The target is FliS, a flagellar secretion chaperone from Carboxydothermus. The binder is a nanobody, numbered sequentially along its chain rather than by an antibody scheme.

Target sequence: MNNPYAQYQMQNIATAPPEKLLIMLYDGAIKFLKQGLKALDDKKYDDFSYYISRTQDIISELMVTLDMDYEISKNLYQLYDYFMYRLIHGSVKKDRQSIEEVQKHLEELREAWVQAAAVKEKSIKDEG

Starting nanobody: EVQLVESGGGLVQAGGSLRLSCVASGITISNDVMAWYRQPPGNERDWVATIALGITTYADSVKGRFTVSRDNAKNTLYLQMNSLEPEDTATYYCWDYLNDIWGQGTLVTVSS

Modelled complex:
Amino acid sequence: MNNPYAQYQMQNIATAPPEKLLIMLYDGAIKFLKQGLKALDDKKYDDFSYYISRTQDIISELMVTLDMDYEISKNLYQLYDYFMYRLIHGSVKKDRQSIEEVQKHLEELREAWVQAAAVKEKSIKDEG
Amino acid sequence: EVQLVESGGGLVQAGGSLRLSCVASGITISNDVMAWYRQPPGNERDWVATIALGITTYADSVKGRFTVSRDNAKNTLYLQMNSLEPEDTATYYCWDYLNDIWGQGTLVTVSS
Repeated sequence: MNNPYAQYQMQNIATAPPEKLLIMLYDGAIKFLKQGLKALDDKKYDDFSYYISRTQDIISELMVTLDMDYEISKNLYQLYDYFMYRLIHGSVKKDRQSIEEVQKHLEELREAWVQAAAVKEKSIKDEG
Repeated sequence: EVQLVESGGGLVQAGGSLRLSCVASGITISNDVMAWYRQPPGNERDWVATIALGITTYADSVKGRFTVSRDNAKNTLYLQMNSLEPEDTATYYCWDYLNDIWGQGTLVTVSS
């Protein structure tokens, strides 16, 4: 684990939902993005727009749940805002690469939350 | 004023390496979402890599060969490019999302 988010100690961020719920939200967003990309490839533009919109709904929920008293949450908010920007661009321009960029970021963030959850669980056991 | 200046481009043989620099002035980029894009001759600008909160993401075509890093003390974003291929020939740009500022670009030419 040489995950760059480890240096920001993601496991110490106070988020409204537990890490497992955040990981589930990320999985949902990634799934919608993959479905959107397939729809785009198949020129099913109504489906594409639907799946991108569903992804945006999940990202909005992630943004709303941030506790802005923490500095890392402000940085995550900027990043989620960037995702919204890229998804809007990708949806309007039918730009595959914009969507793929967001998917790749979400996959890396998801892994960071998985690693943070694993570290926290191990620490609880060691102190118990 | 506020600007991003790329450097480090040039002519390199296939299989070679280059390190690009993007020096920011007038702003501090330490926590900004930053990206590298490239524009191959006669083509549109393509996403290469993004760095946010120390996490990096890469286009499939460059993953494993390119590495983005940031030196906050020097207010500089880097792109280390290894195992270069002729298809990597392009003008490379850095972008600061928060401030919506692009550099002027640096040309990388990879000869076979």

The site is a helical surface spanning target residues Ile72 to Arg86 and Gln97 to Leu109, with leucines and tyrosines among charged side chains. All structures and outcomes here are computed predictions, and none comes from an assay. Each variant is built on and compared with the template, the best design so far.

## Variant 1

The binder's Leu53 lies against target Ile72, Asn75 and Leu76. Its Thr57 touches Lys104, His105 and Glu108, hydrogen-bonding to the histidine, and its Tyr97 hydrogen-bonds to Asp81 beside Tyr82 and Tyr85. What do L53E, T57I and Y97R do together?

Result: They are predicted to be highly deleterious, and no reliable pose emerges. A charge among nonpolar neighbors at 53 or the lost ring at 97 could be responsible, but the effects cannot be separated.

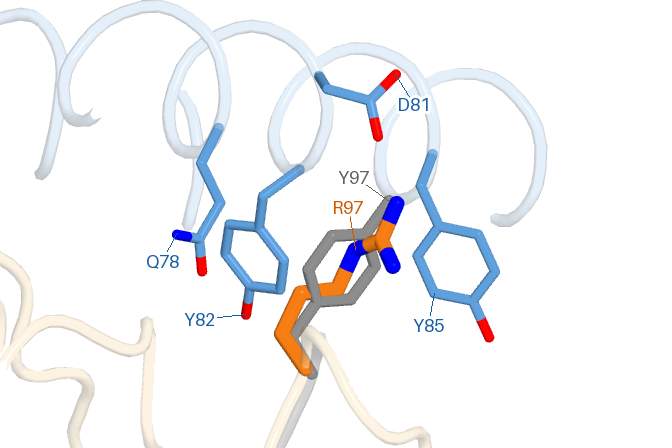
Y97R overlaid on the template's pose near target Asp81, Tyr82 and Tyr85, with the old side chain gray, the new one orange and target residues blue. Only one of the repeated predictions is pictured each time, with dashes for its possible hydrogen bonds; the text counts only contacts that most of the models share.

## Variant 2

Binder Val33, in CDR1, nestles against target Gln78, Leu79 and Tyr82, and its backbone hydrogen-bonds to Gln78. How does V33Q fare?

Result: The replacement is predicted to diminish binding, leaving the pose uncertain. Glutamine is probably too long and polar for a space that suits compact valine.

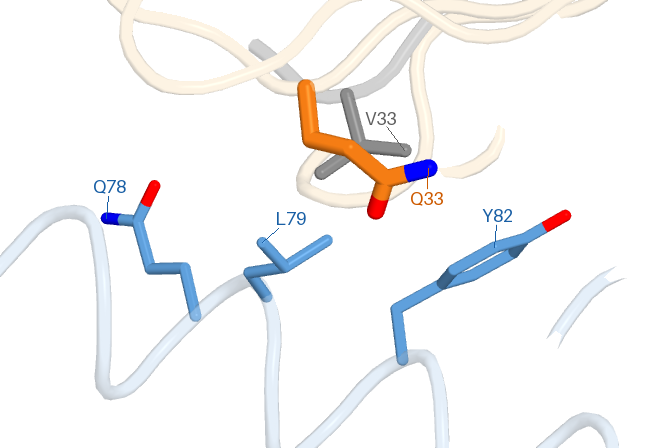
V33Q beside target Gln78, Leu79 and Tyr82.

## Variant 3

In CDR2, binder Ile55 rests on target Glu108 and Leu109. What happens with I55Y?

Result: Tyrosine is predicted to be harmful, and the complex cannot be modelled with confidence. Its rigid ring may fit this patch less well than a branched aliphatic chain.

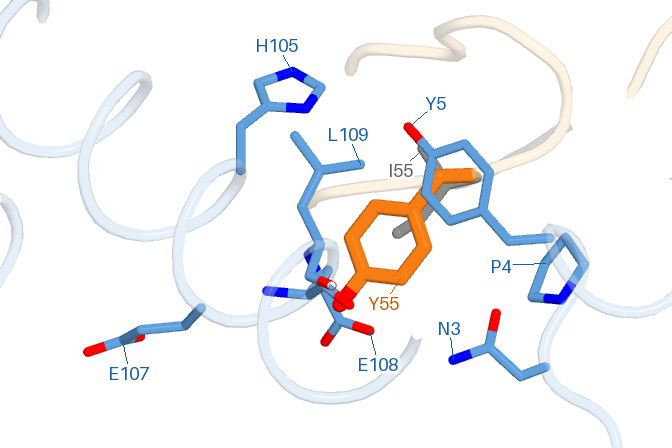
I55Y overlaid on the template's pose near target His105, Glu108 and Leu109.

## Variant 4

Binder Thr50 sits against target Tyr82 and His105 and hydrogen-bonds to Glu101. What is the effect of T50R?

Result: The change is predicted to be severely damaging, with no dependable pose. Arginine can pair with glutamate, but there is probably too little room for it here.

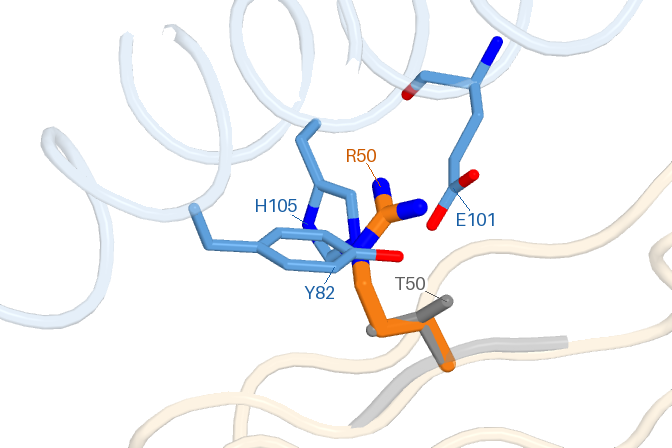
T50R overlaid on the template's pose among target Tyr82, Glu101 and His105.

## Variant 5

Binder Asp32 only grazes target Gln78, Ala52 contacts Leu79, and Ile55 contacts Glu108 and Leu109. What follows from combining D32N, A52G and I55T?

Result: The combination is predicted to be beneficial and becomes the template. Asn32 still grazes Gln78, Gly52 just brushes Leu79 and His105, and Thr55 keeps only Glu108. Elsewhere, binder Thr57 gains contact with Glu101, while binder Tyr37 loses a hydrogen bond to Arg86. These contacts do not explain the gain, and no single replacement can take the credit.

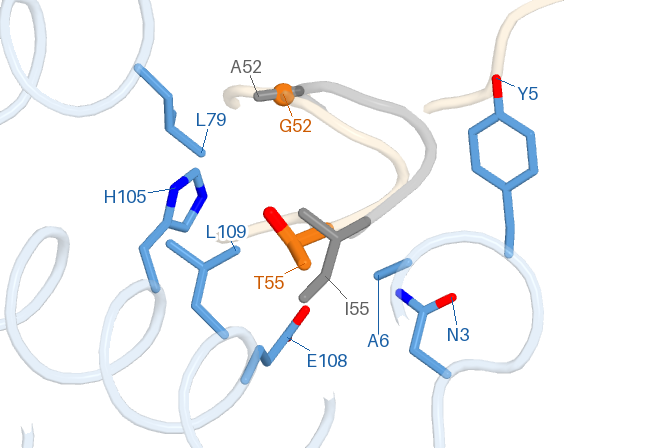
I55T and A52G near target Leu79, His105, Glu108 and Leu109.

## Variant 6

Binder Tyr97, in CDR3, lies against target Asp81, Tyr82 and Tyr85, hydrogen-bonding to both the side chain and backbone of Asp81. How does Y97F compare?

Result: It is predicted to diminish binding sharply, and the pose becomes unreliable. Only the hydroxyl is removed, which suggests that the bonds to Asp81 are an important anchor.

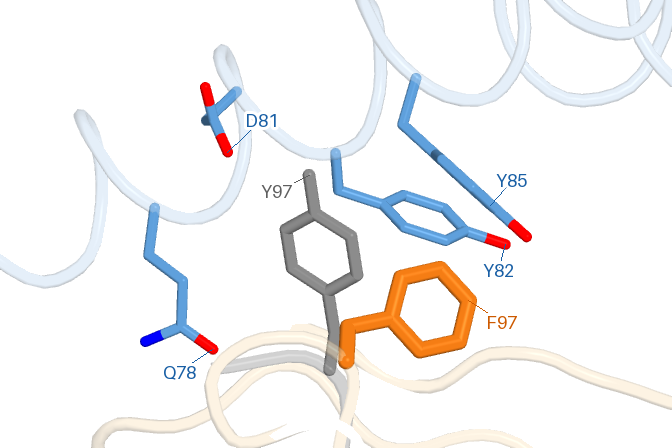
Y97F overlaid on the template's pose near target Asp81, Tyr82 and Tyr85.

## Variant 7

Binder Thr50 now hydrogen-bonds to target Tyr82 and Glu101, Ala59 skims Gln97, and Tyr97 holds Asp81. What do T50Y, A59N and Y97W do?

Result: Together they are predicted to be very harmful, yielding no credible pose. Crowding at 50 and the missing hydroxyl at 97 are both plausible causes, and the part played by Asn59 is unknown.

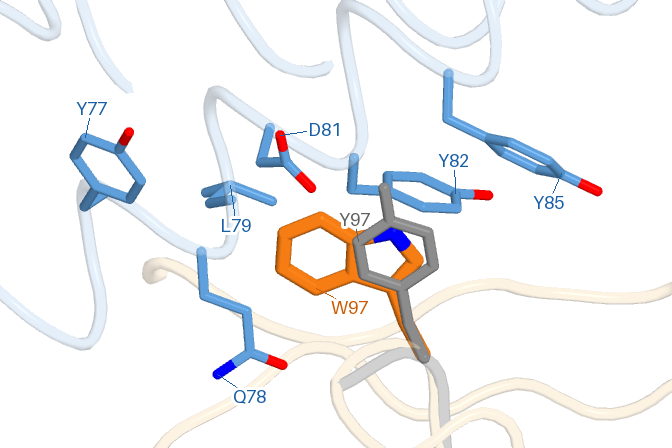
Y97W overlaid on the template's pose near target Asp81, Tyr82 and Tyr85.

## Variant 8

Binder Gly52 lightly touches target Leu79 and His105, Tyr97 bonds to Asp81, and Leu98 leans on Gln78. How does a variant with G52D, Y97F and L98F behave?

Result: This set is predicted to be strongly deleterious, without a trustworthy pose. Y97F has a large cost by itself, so little can be learned about the other two replacements.

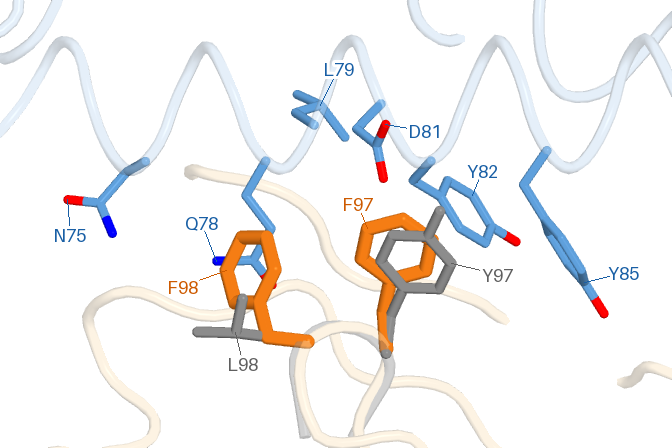
Y97F and L98F overlaid on the template's pose near target Gln78, Asp81, Tyr82 and Tyr85.

## Variant 9

The template's Thr55 contacts only target Glu108. What comes of T55I, a return to the starting residue?

Result: Isoleucine is predicted to boost binding, and the variant becomes the template. Ile55 reaches His105 and Leu109 as well as Glu108, probably covering more nonpolar surface. The gain in variant 5 therefore seems to come from D32N, A52G or both, in spite of I55T.

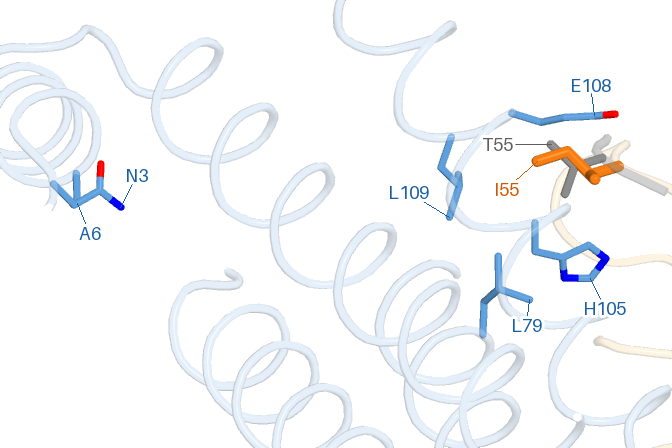
T55I beside target His105, Glu108 and Leu109.

## Variant 10

Binder Thr57 hydrogen-bonds to target Glu101 and lies against Glu101, Lys104 and His105. What does T57I do on its own?

Result: It is predicted to be highly advantageous and is carried forward in the template. Ile57 gives up the hydrogen bond but touches the same three residues. Even charged side chains have nonpolar stems, and covering these and the histidine ring is probably worth more than the bond. The loss in variant 1 thus likely stems from its other replacements.

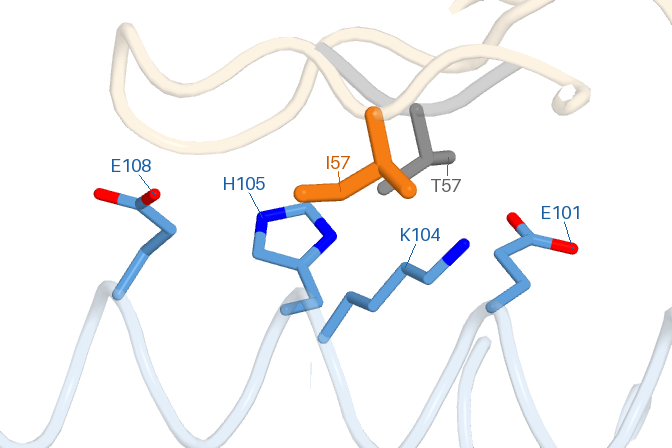
T57I beside target Glu101, Lys104 and His105.

## Variant 11

Binder Tyr97 still bonds to target Asp81 and rests against Tyr82 and Tyr85. What is the outcome of Y97S?

Result: Serine is predicted to be very damaging, and no clear pose is found. It has a hydroxyl, but is probably too short to reach Asp81 or cover the tyrosines. Taken with Y97F, this suggests that ring and hydroxyl are both needed.

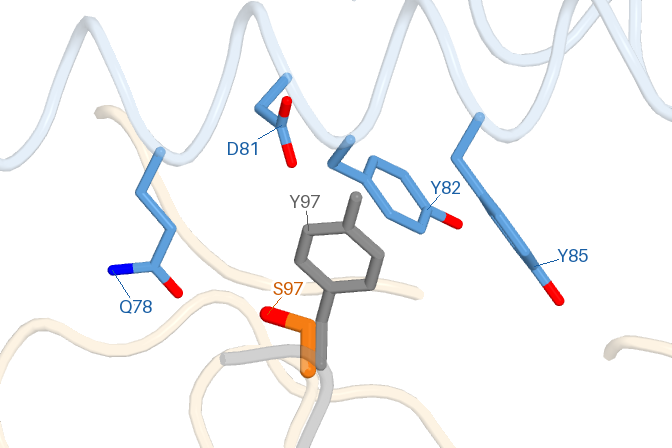
Y97S overlaid on the template's pose near target Asp81, Tyr82 and Tyr85.

## Variant 12

Binder Ile57 covers target Glu101, Lys104 and His105, Ala59 skims Gln97, and Trp95 presses on Tyr82 and Tyr85. What happens with I57Y, A59Y and W95T?

Result: The trio is predicted to diminish binding greatly, leaving the arrangement unresolved. Two added rings may crowd the helix while threonine removes aromatic contact at 95, but none of these effects is isolated.

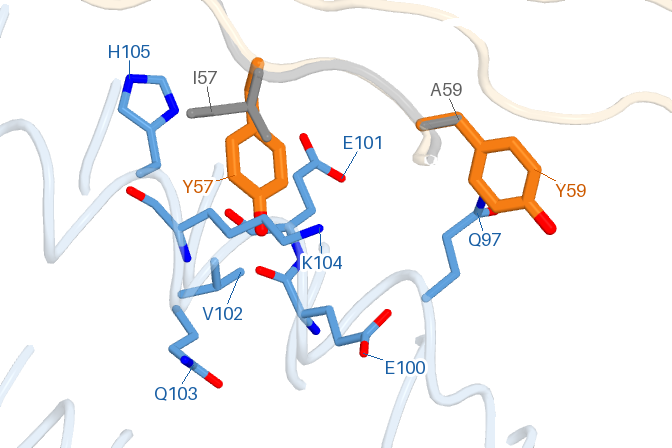
I57Y and A59Y overlaid on the template's pose near target Gln97, Glu101, Lys104 and His105.

## Variant 13

Binder Leu98 leans on target Gln78. How does L98F fare alone?

Result: Phenylalanine is predicted to be strongly harmful. It still touches Gln78, so the contacts do not account for the loss.

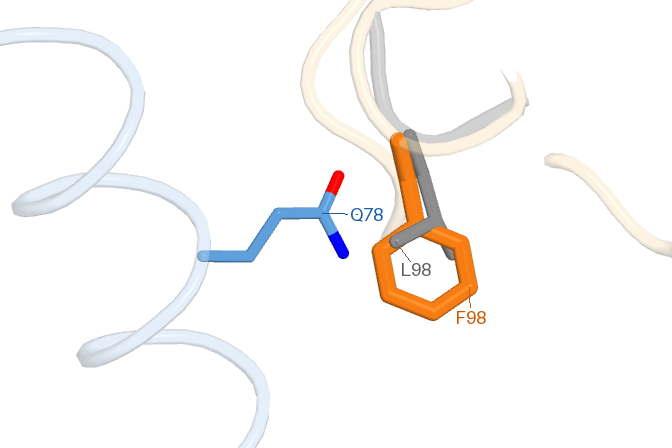
L98F beside target Gln78.

## Variant 14

In the current template, the backbone of binder Gly52 hydrogen-bonds to target His105. Trp95 meets Tyr82 and Tyr85, and Leu98 meets Gln78. What do G52P, W95L and L98Y do?

Result: The variant is predicted to be severely deleterious and has no convincing pose. Proline restricts the backbone and lacks an amide hydrogen, which could disrupt the bond to His105. A smaller residue at 95 or a ring at 98 could equally be to blame.

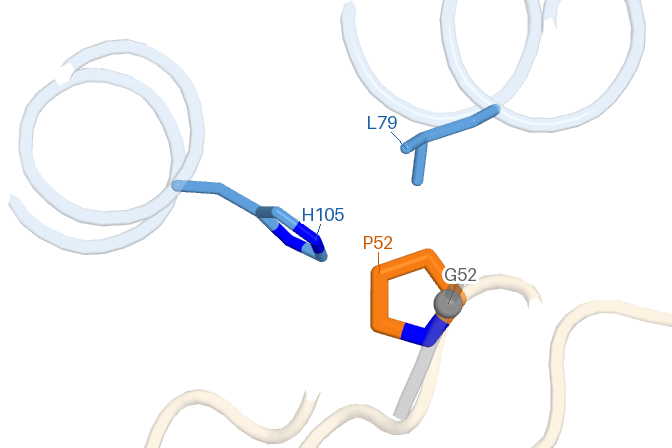
G52P overlaid on the template's pose near target Leu79 and His105.

## Variant 15

Binder Val33 remains against target Gln78, Leu79 and Tyr82, with its backbone bonded to Gln78. What is the effect of V33Y?

Result: The replacement is predicted to be highly damaging, and the pose is again in doubt. Both glutamine and tyrosine exceed valine in size, so limited room is the likely explanation.

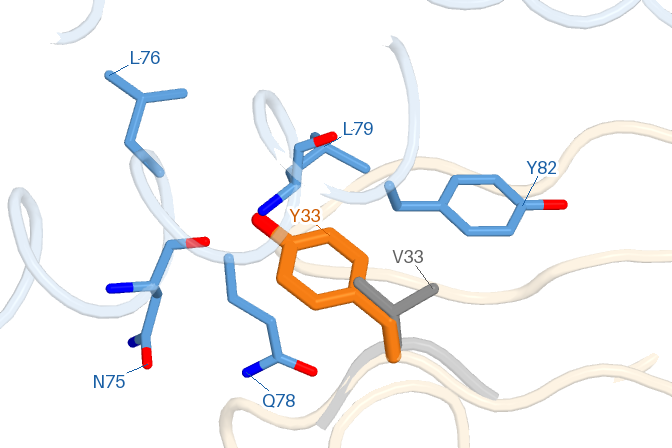
V33Y overlaid on the template's pose near target Gln78, Leu79 and Tyr82.

## Variant 16

Binder Asn32 grazes target Gln78, Leu98 leans on it, and Ile57 covers Glu101, Lys104 and His105. How do N32D, I57T and L98A compare?

Result: Jointly they are predicted to be harmful. Asp32 and Ala98 keep their contacts with Gln78, and Thr57 adds hydrogen bonds to Glu101 and His105. Binder Trp47 gains contact with Arg86, and binder Asp60 gains a backbone bond to Gln97. However, Asp60 loses its salt bridge to Lys104, and Gly52 its bond to His105. Undoing T57I probably contributes, given variant 10, though the other replacements may also matter.

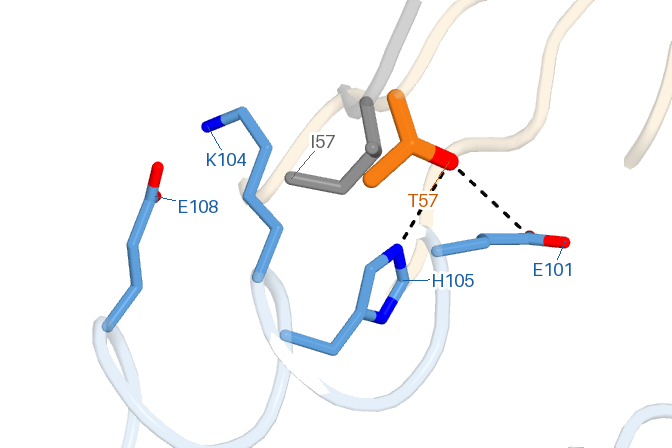
I57T beside target Glu101, Lys104 and His105.

## Variant 17

Binder Thr50 hydrogen-bonds to target Tyr82 and Glu101 and sits against the tyrosine. What does the similarly shaped valine do in T50V?

Result: Valine is predicted to diminish binding drastically, with no reliable pose. It swaps a hydroxyl for a methyl, so the lost hydrogen bonds are the likely cause. Together with T50R, this points to a need for a side chain that is both small and polar.

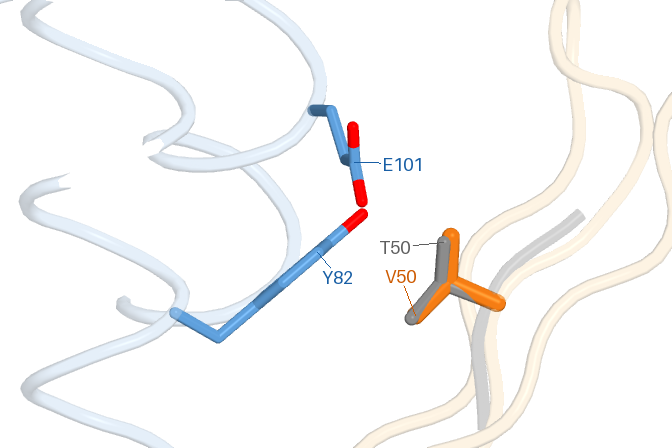
T50V overlaid on the template's pose near target Tyr82 and Glu101.

## Variant 18

Binder Ile55 rests on target His105, Glu108 and Leu109. What happens with I55R?

Result: Arginine is predicted to be very deleterious, and the complex loses its well-defined pose. Although Glu108 offers an opposite charge, this spot seems to prefer a medium-sized nonpolar side chain, as the tyrosine and threonine variants also suggest.

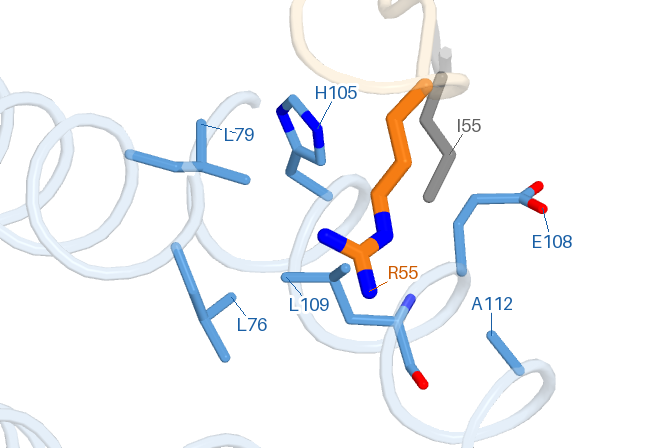
I55R overlaid on the template's pose near target His105, Glu108 and Leu109.

## The design and its site

The best design is variant 10, which differs from the start by D32N, A52G and T57I. Its predicted binding is far better, and its interface is modelled with confidence.

Final nanobody: EVQLVESGGGLVQAGGSLRLSCVASGITISNNVMAWYRQPPGNERDWVATIGLGITIYADSVKGRFTVSRDNAKNTLYLQMNSLEPEDTATYYCWDYLNDIWGQGTLVTVSS

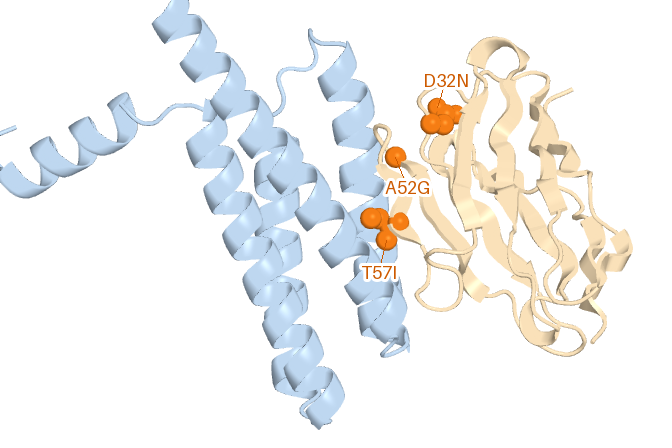
The final complex, with the target pale blue, the binder pale orange and side chains that differ from the start as orange spheres.

The predictions favor hydroxyls at two binder positions: Tyr97, whose ring meets target Tyr82 and Tyr85 while its hydroxyl reaches Asp81, and the small Thr50, bonded to target Tyr82 and Glu101. Along the target helix from Glu101 to Leu109, they favor isoleucine at binder positions 55 and 57, despite the nearby charges. They also favor compact Val33 against target Leu79 and Tyr82, and leucine over phenylalanine at 98.

Binder Asn32 and Gly52 are favored as a pair, with their separate shares unknown. Binder Leu53, against target Leu76 and Leu79, and Trp95, against the two tyrosines, look worth keeping, although neither is varied alone. The same caution applies to the unvaried framework residues Trp47, on target Gln97 and Glu101, and Asp60, which pairs with target Lys104 but lies near the like-charged Glu100.

The predictions argue against larger side chains at binder positions 33, 50, 55 and 98, against adding arginine merely because a target glutamate is close, and against removing the hydroxyl at 50 or 97.